# A helical minibinder against tRNA 2-thiouridine synthesizing protein B

The starting design was an 89-residue minibinder that laid two helices against its target, tRNA 2-thiouridine synthesizing protein B from Methanosarcinaceae.

Target: MIMSKVHQKKRSYENGGILKDVFLLTKSPDHVRTRLCWRLITQSENVVLYLTGDGVYNLLCPSVQKLPPKKILVCKEDQKARGVQIEGIVITLIDFYDRMIEDIMDEKNKVYVF

Starting design: GVDALERQVEALEEIVNSPNFPAAAKRFFDAGLLAGYVLVMIIREHAASPVGNDPDQQESIAKATRTLIKVIRKLRRDIREALEELAAQ

Computed backbone of the complex, before any changes:
Amino acid sequence: MIMSKVHQKKRSYENGGILKDVFLLTKSPDHVRTRLCWRLITQSENVVLYLTGDGVYNLLCPSVQKLPPKKILVCKEDQKARGVQIEGIVITLIDFYDRMIEDIMDEKNKVYVF
Amino acid sequence: GVDALERQVEALEEIVNSPNFPAAAKRFFDAGLLAGYVLVMIIREHAASPVGNDPDQQESIAKATRTLIKVIRKLRRDIREALEELAAQ
Repeated sequence: MIMSKVHQKKRSYENGGILKDVFLLTKSPDHVRTRLCWRLITQSENVVLYLTGDGVYNLLCPSVQKLPPKKILVCKEDQKARGVQIEGIVITLIDFYDRMIEDIMDEKNKVYVF
Repeated sequence: GVDALERQVEALEEIVNSPNFPAAAKRFFDAGLLAGYVLVMIIREHAASPVGNDPDQQESIAKATRTLIKVIRKLRRDIREALEELAAQ
């Protein structure tokens, strides 16, 4: 099973622009797709960024300052396993994957997987 | 586990790609497919990683997996019932 597709949902509502651009970044900072991810993030107004796998290494890079800490959700287990320790990040330890899946399943959101 | 999730994703994919699949449902079912693809990718990357896995992470992934399997099974039942109703008309 190969996963590379970004699934676009049209903005369907309405009363406040509640759509989110959901970015999932699994690649390390030096990956070519990571650079694309950050460029798309700078063009988005309502971003949530999920960092898991080698993507947690991005916490060590200046690019992470492009987003407020509250918009960055990090898999704490992946962070700990890789020795990445950064203050000021909001992390949902017990429901990281449930929260990620909930955002992906919300058909109003645009989802970008890297 | 991951094998059960993969079977559910493959079954859903077959339905979504069938020639009789109603276009009105496609957006919602594509979201379910994407969620499945992403979670399988994450599980496989964790299984292949030389970095050790935390038992709390394994349980968190398993919980999300069970939840998504239930969602996909419901999507499959709902669409089958709708298609059977259309065929009976």

Binder helix 2 set A31, L34, A35, V38, M41 and I42 on a hydrophobic surface formed by target Y97, M100, I104, M105, V111 and V113. Helix 3 covered target Y97 and I101 and made polar contacts with D78 and D98. All structures and binding effects described here were computed, not measured. Each mutant was compared with the parent, the best design up to that point.

## 1. H46E

H46E ranked level with the parent and was not kept. The histidine had only grazed target D78. Glutamate formed a salt bridge with target R82 but also brought negative charge close to D78, and the two effects may have cancelled.

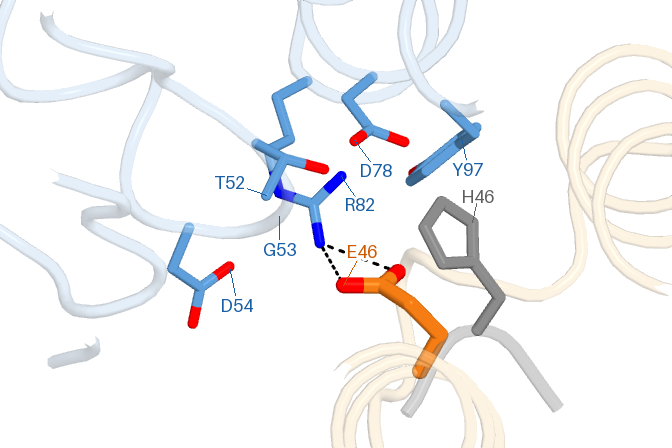
H46E near target D78 and R82, with the old side chain gray, the new one orange and target residues blue. These views use one predicted model apiece and draw its polar contacts as dashes; the text goes by what most predictions agree on, which may be fewer bonds.

## 2. A31E

A31E was predicted to impair binding severely. The alanine had rested against target M105, whereas the mutant could not be placed reliably. A larger, charged side chain was probably hard to accommodate on this hydrophobic spot.

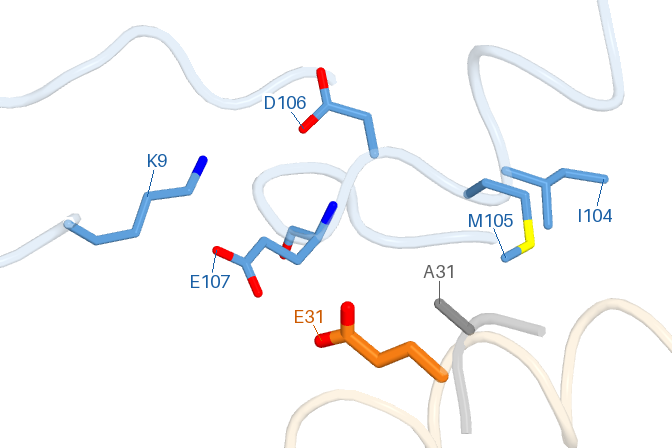
A31E beside target I104, M105 and E107.

## 3. V38L

V38L ranked far worse. Valine had nestled against target M100 and I104, and with leucine no dependable complex emerged. Since both residues are hydrophobic, the likely difficulty was size or shape.

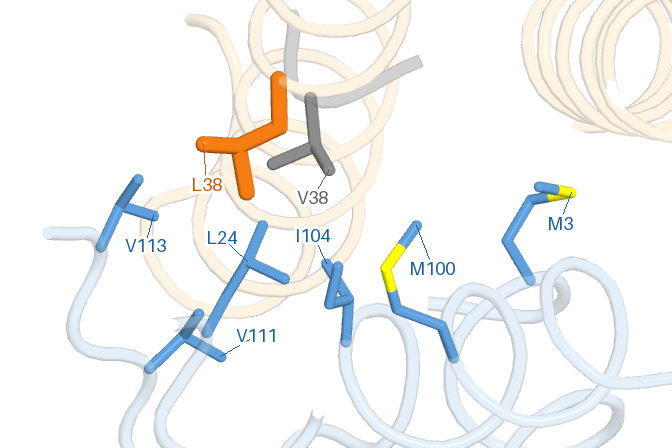
V38L among target L24, M100, I104 and V113.

## 4. L34R

L34R was predicted to improve binding and became the parent. Arginine preserved the leucine's contacts with target I104 and V111 while adding hydrogen bonds to the backbone of I104, D106 and N109. Its aliphatic stem and polar tip appeared well suited to a place where a target helix ends and exposes carbonyl groups. The binder also shifted, bringing its R27 and A31 to target E107.

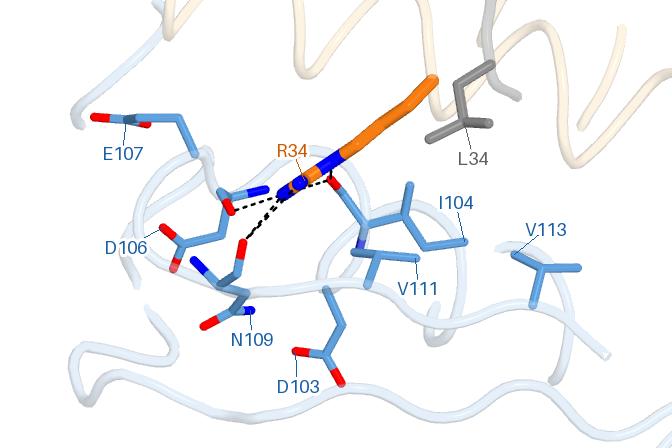
L34R with target I104, D106, N109 and V111.

## 5. P19E

P19E came out behind in the prediction. Neither residue at this binder loop position made lasting contact with the target. Binder V71 lost its hold on target M105, but the contacts offered no direct explanation.

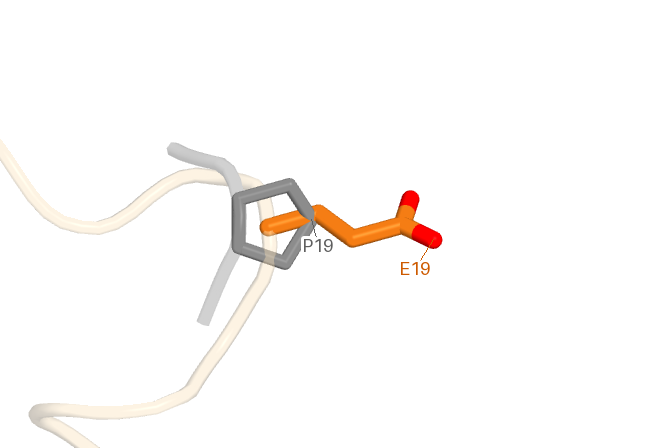
P19E, with no target residue close enough to be drawn.

## 6. R34S and E81Q

The mutant carrying R34S and E81Q ranked worse. Serine barely reached target I104 and made none of the arginine's backbone hydrogen bonds. Binder position 81 gave up only a glancing contact with target K5. Loss of the arginine was the likelier cause, although the replacements were not separated.

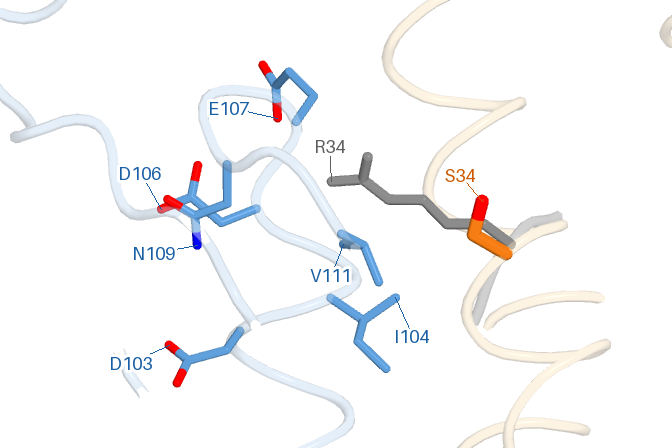
R34S near target I104, D106, N109 and V111.

## 7. R34N and E45F

Together, R34N and E45F were predicted to destabilize the complex greatly. Asparagine, like serine, only brushed target I104. Phenylalanine lay against target G53, giving up the glutamate's hydrogen bond to T26 and salt bridge with K27. Two polar anchors disappeared at once, so their shares of the loss remained unknown.

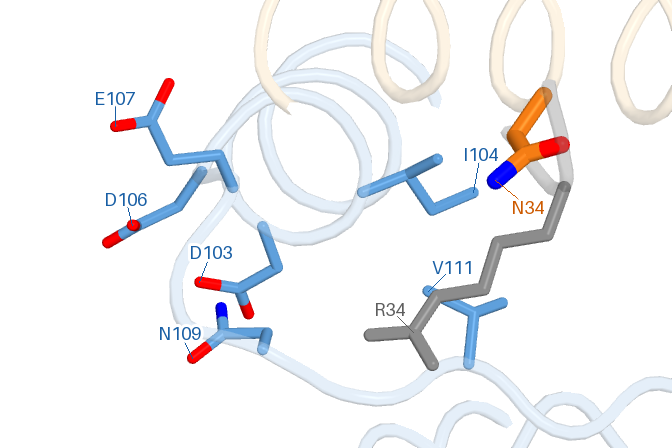
R34N facing target I104, D106 and N109.

## 8. R77K

R77K left the ranking essentially unchanged, and the parent stood. The replacement conserved a positive charge on binder helix 3, where neither side chain engaged the target consistently.

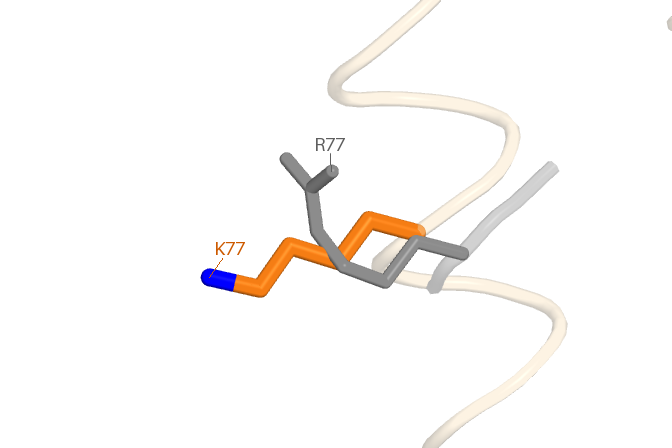
R77K, with no target residue within drawing range.

## 9. A35L and S49V

A35L with S49V came out far behind, and the prediction gave no trustworthy binding arrangement. Binder A35 had fitted against target I101 and M105, while S49 had lightly touched target R82. Crowding by leucine was plausible, but a contribution from the valine could not be excluded.

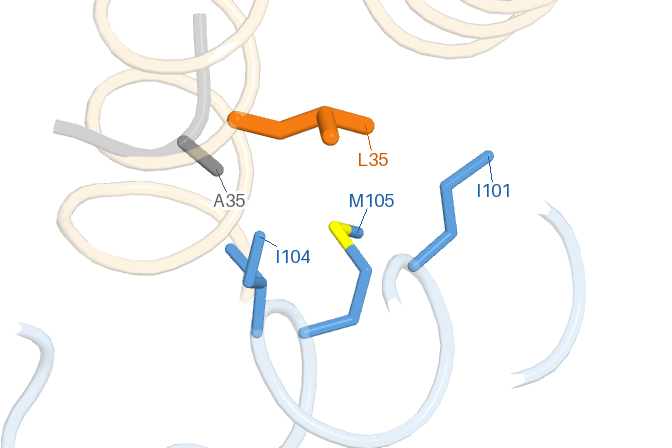
A35L against target I101, I104 and M105.

## 10. V71I

V71I made no appreciable difference to predicted binding and was not retained. Isoleucine met the same target residues as valine, Y13 and M105, and binder L68 gained contact with target I101. The site seemed to tolerate an extra carbon without rewarding it.

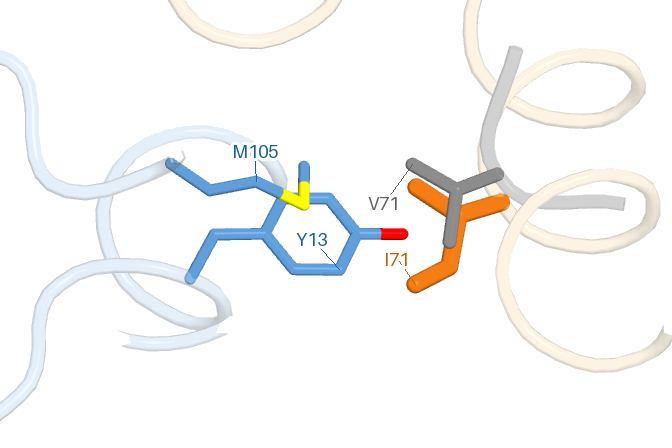
V71I beside target Y13 and M105.

## 11. F28Y

F28Y ranked about the same as the parent, which remained in place. Phenylalanine had lain against target V6, K9 and K10, whereas tyrosine only skimmed K5, Q8 and E107. This suggested that the ring's original contacts contributed little.

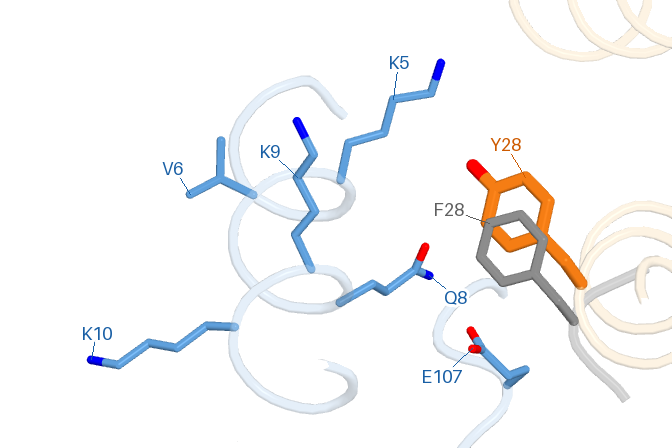
F28Y near target K5, V6, Q8, K9, K10 and E107.

## 12. A24K

A24K was predicted to impair binding. Alanine had touched target M3, but lysine found no regular partner. Its length or charge may have been unwelcome near the target's lysine-rich N-terminal segment.

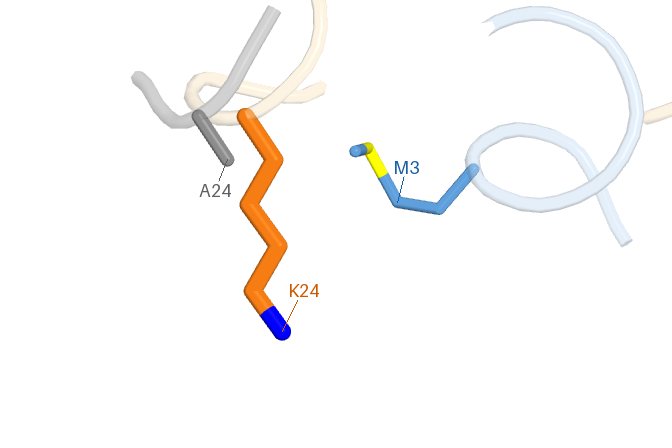
A24K next to target M3.

## 13. L68P and A82G

The combination of L68P and A82G ranked far worse and yielded no reliable complex. Binder L68 had made marginal contact with target I101 and M105, and A82 had met target I2. Proline and glycine both disfavor helices, so either could have undermined helix 3.

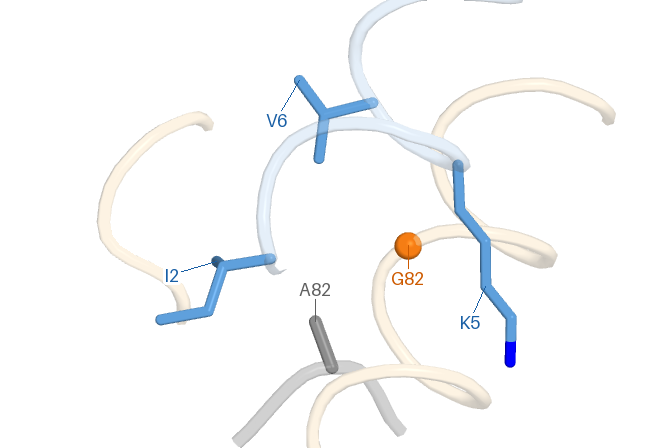
A82G near target I2, K5 and V6, with the mutant laid onto the parent's pose.

## 14. V38A

V38A was predicted to destabilize the complex. Alanine made only faint contact with target L24, I104 and V113, in place of valine's fit against M100 and I104. Taken with the leucine result in an earlier parent, this suggested a space that alanine underfilled and leucine overfilled.

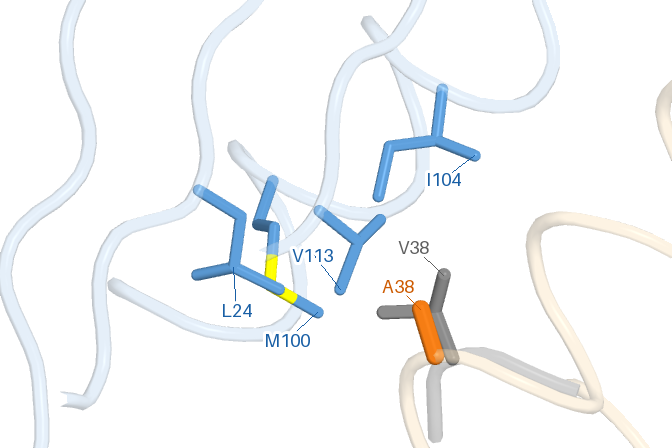
V38A among target L24, M100, I104 and V113.

## 15. S60Y and E81S

S60Y paired with E81S fell far behind in the prediction. Tyrosine kept the serine's contact with target Y97 and added C75, while position 81 lost its slight touch on target K5. The binder moved, and its R27, A35 and V51 lost contacts. The bulky ring may have forced that movement, though it was not tested alone.

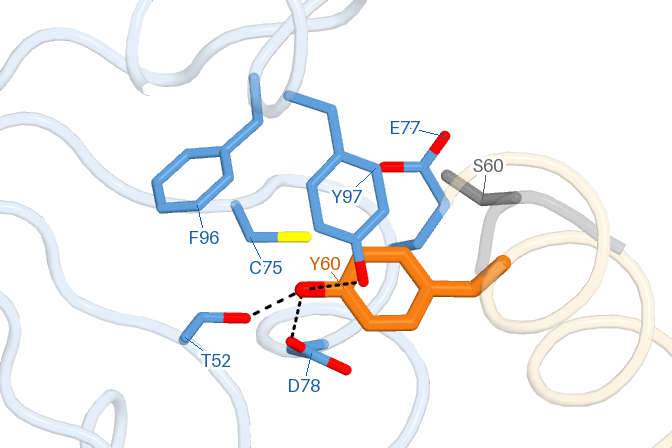
S60Y near target C75, E77, D78 and Y97, with the parent laid onto the new pose.

## 16. A24S and A47K

A24S with A47K had a neutral effect on predicted binding, and neither was carried forward from this mutant. Serine maintained the alanine's contact with target M3, as lysine had not. Binder position 47 stayed clear of the target before and after.

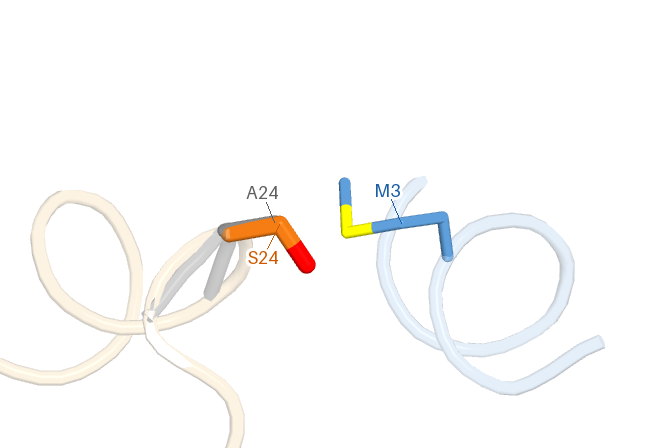
A24S beside target M3.

## 17. A24S and E59L

A24S with E59L ranked better, and this mutant became the parent. Binder E59 had lacked a stable partner, but leucine lay against target E77, while S24 no longer held M3. The binder repositioned, bringing its L39 onto target Y97 and I101 and its H46 onto D78, at the expense of contacts with target E107 and I104.

Exchanging an acid for a nonpolar residue beside E77 may have relieved repulsion. The neutral result of the previous A24S mutant pointed toward E59L as the cause, without isolating it.

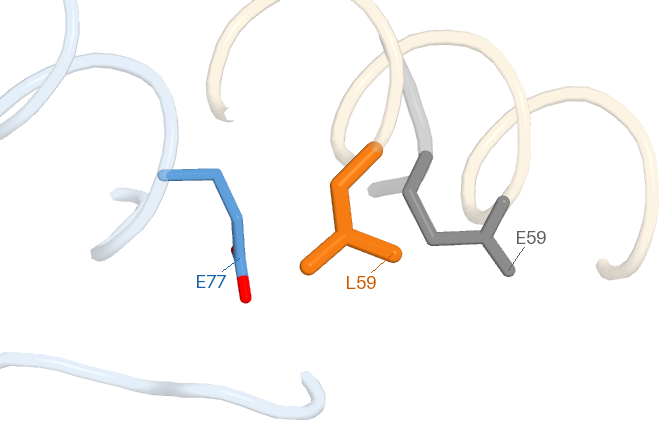
E59L against target E77, with the previous parent laid onto the new pose.

## 18. D30R and Q57E

D30R with Q57E came out even in the prediction and was not adopted. Binder position 30 had no persistent target contact in either form. Glutamate turned the Q57 hydrogen bond to target R82 into a salt bridge, but sat close to D78. As with H46E, repulsion may have offset attraction.

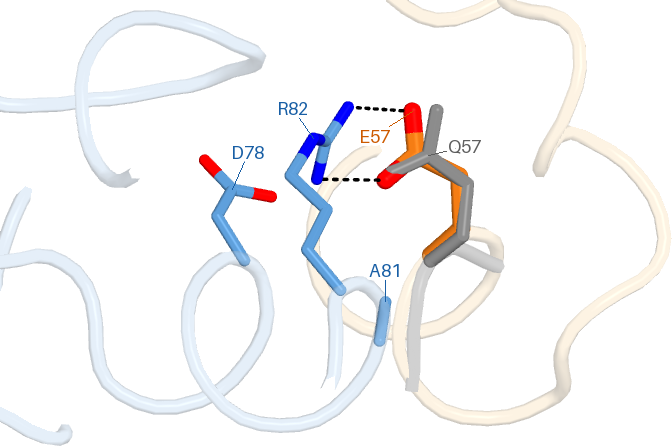
Q57E near target D78, A81 and R82.

## What the predictions favored

The best design was mutant 17, carrying A24S, L34R and E59L. It ranked far better than the start, with a confidently predicted interface.

Final design: GVDALERQVEALEEIVNSPNFPASAKRFFDAGLRAGYVLVMIIREHAASPVGNDPDQQLSIAKATRTLIKVIRKLRRDIREALEELAAQ

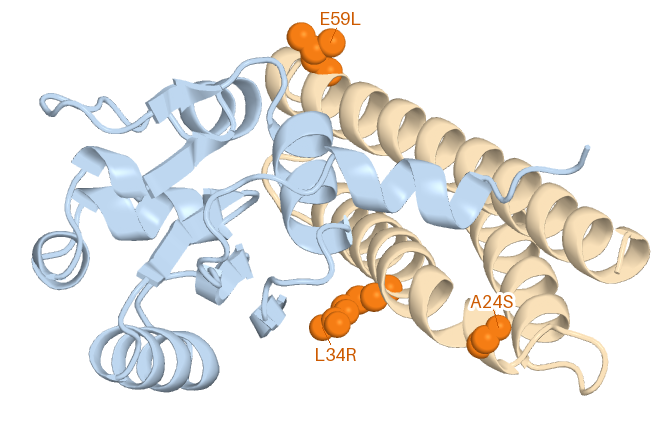
The whole final complex, with the target pale blue, the binder pale orange and side chains that differ from the start as orange spheres.

On the target's hydrophobic surface around Y97, M100, I101 and M105, the predictions favored close fit over bulk. Binder A31 and A35 remained small, while L39, I42, A64 and V71 supplied further nonpolar contact. Valine outperformed both alternatives at binder position 38, although it was not among the final design's main contacts.

The rim favored specific polar partners. Binder position 34 did best with arginine, long enough to lie on the target and hydrogen-bond to its backbone, ultimately at V111. Binder E45 paired with target T26 and K27, and H46 and S60 bonded to target D78 and Y97. Binder K63 and K70 complemented target E77 and D98, with nonpolar L59 also resting on E77.

The predictions argued against enlarging binder positions 31 and 38 and against lysine at 24. Less certainly, because the replacements came in pairs, they disfavored bulk at 35 or 60, short side chains at 34, loss of the acid at 45, and proline or glycine in helix 3. Acids placed near target R82 brought no predicted gain, probably because D78 lay alongside it.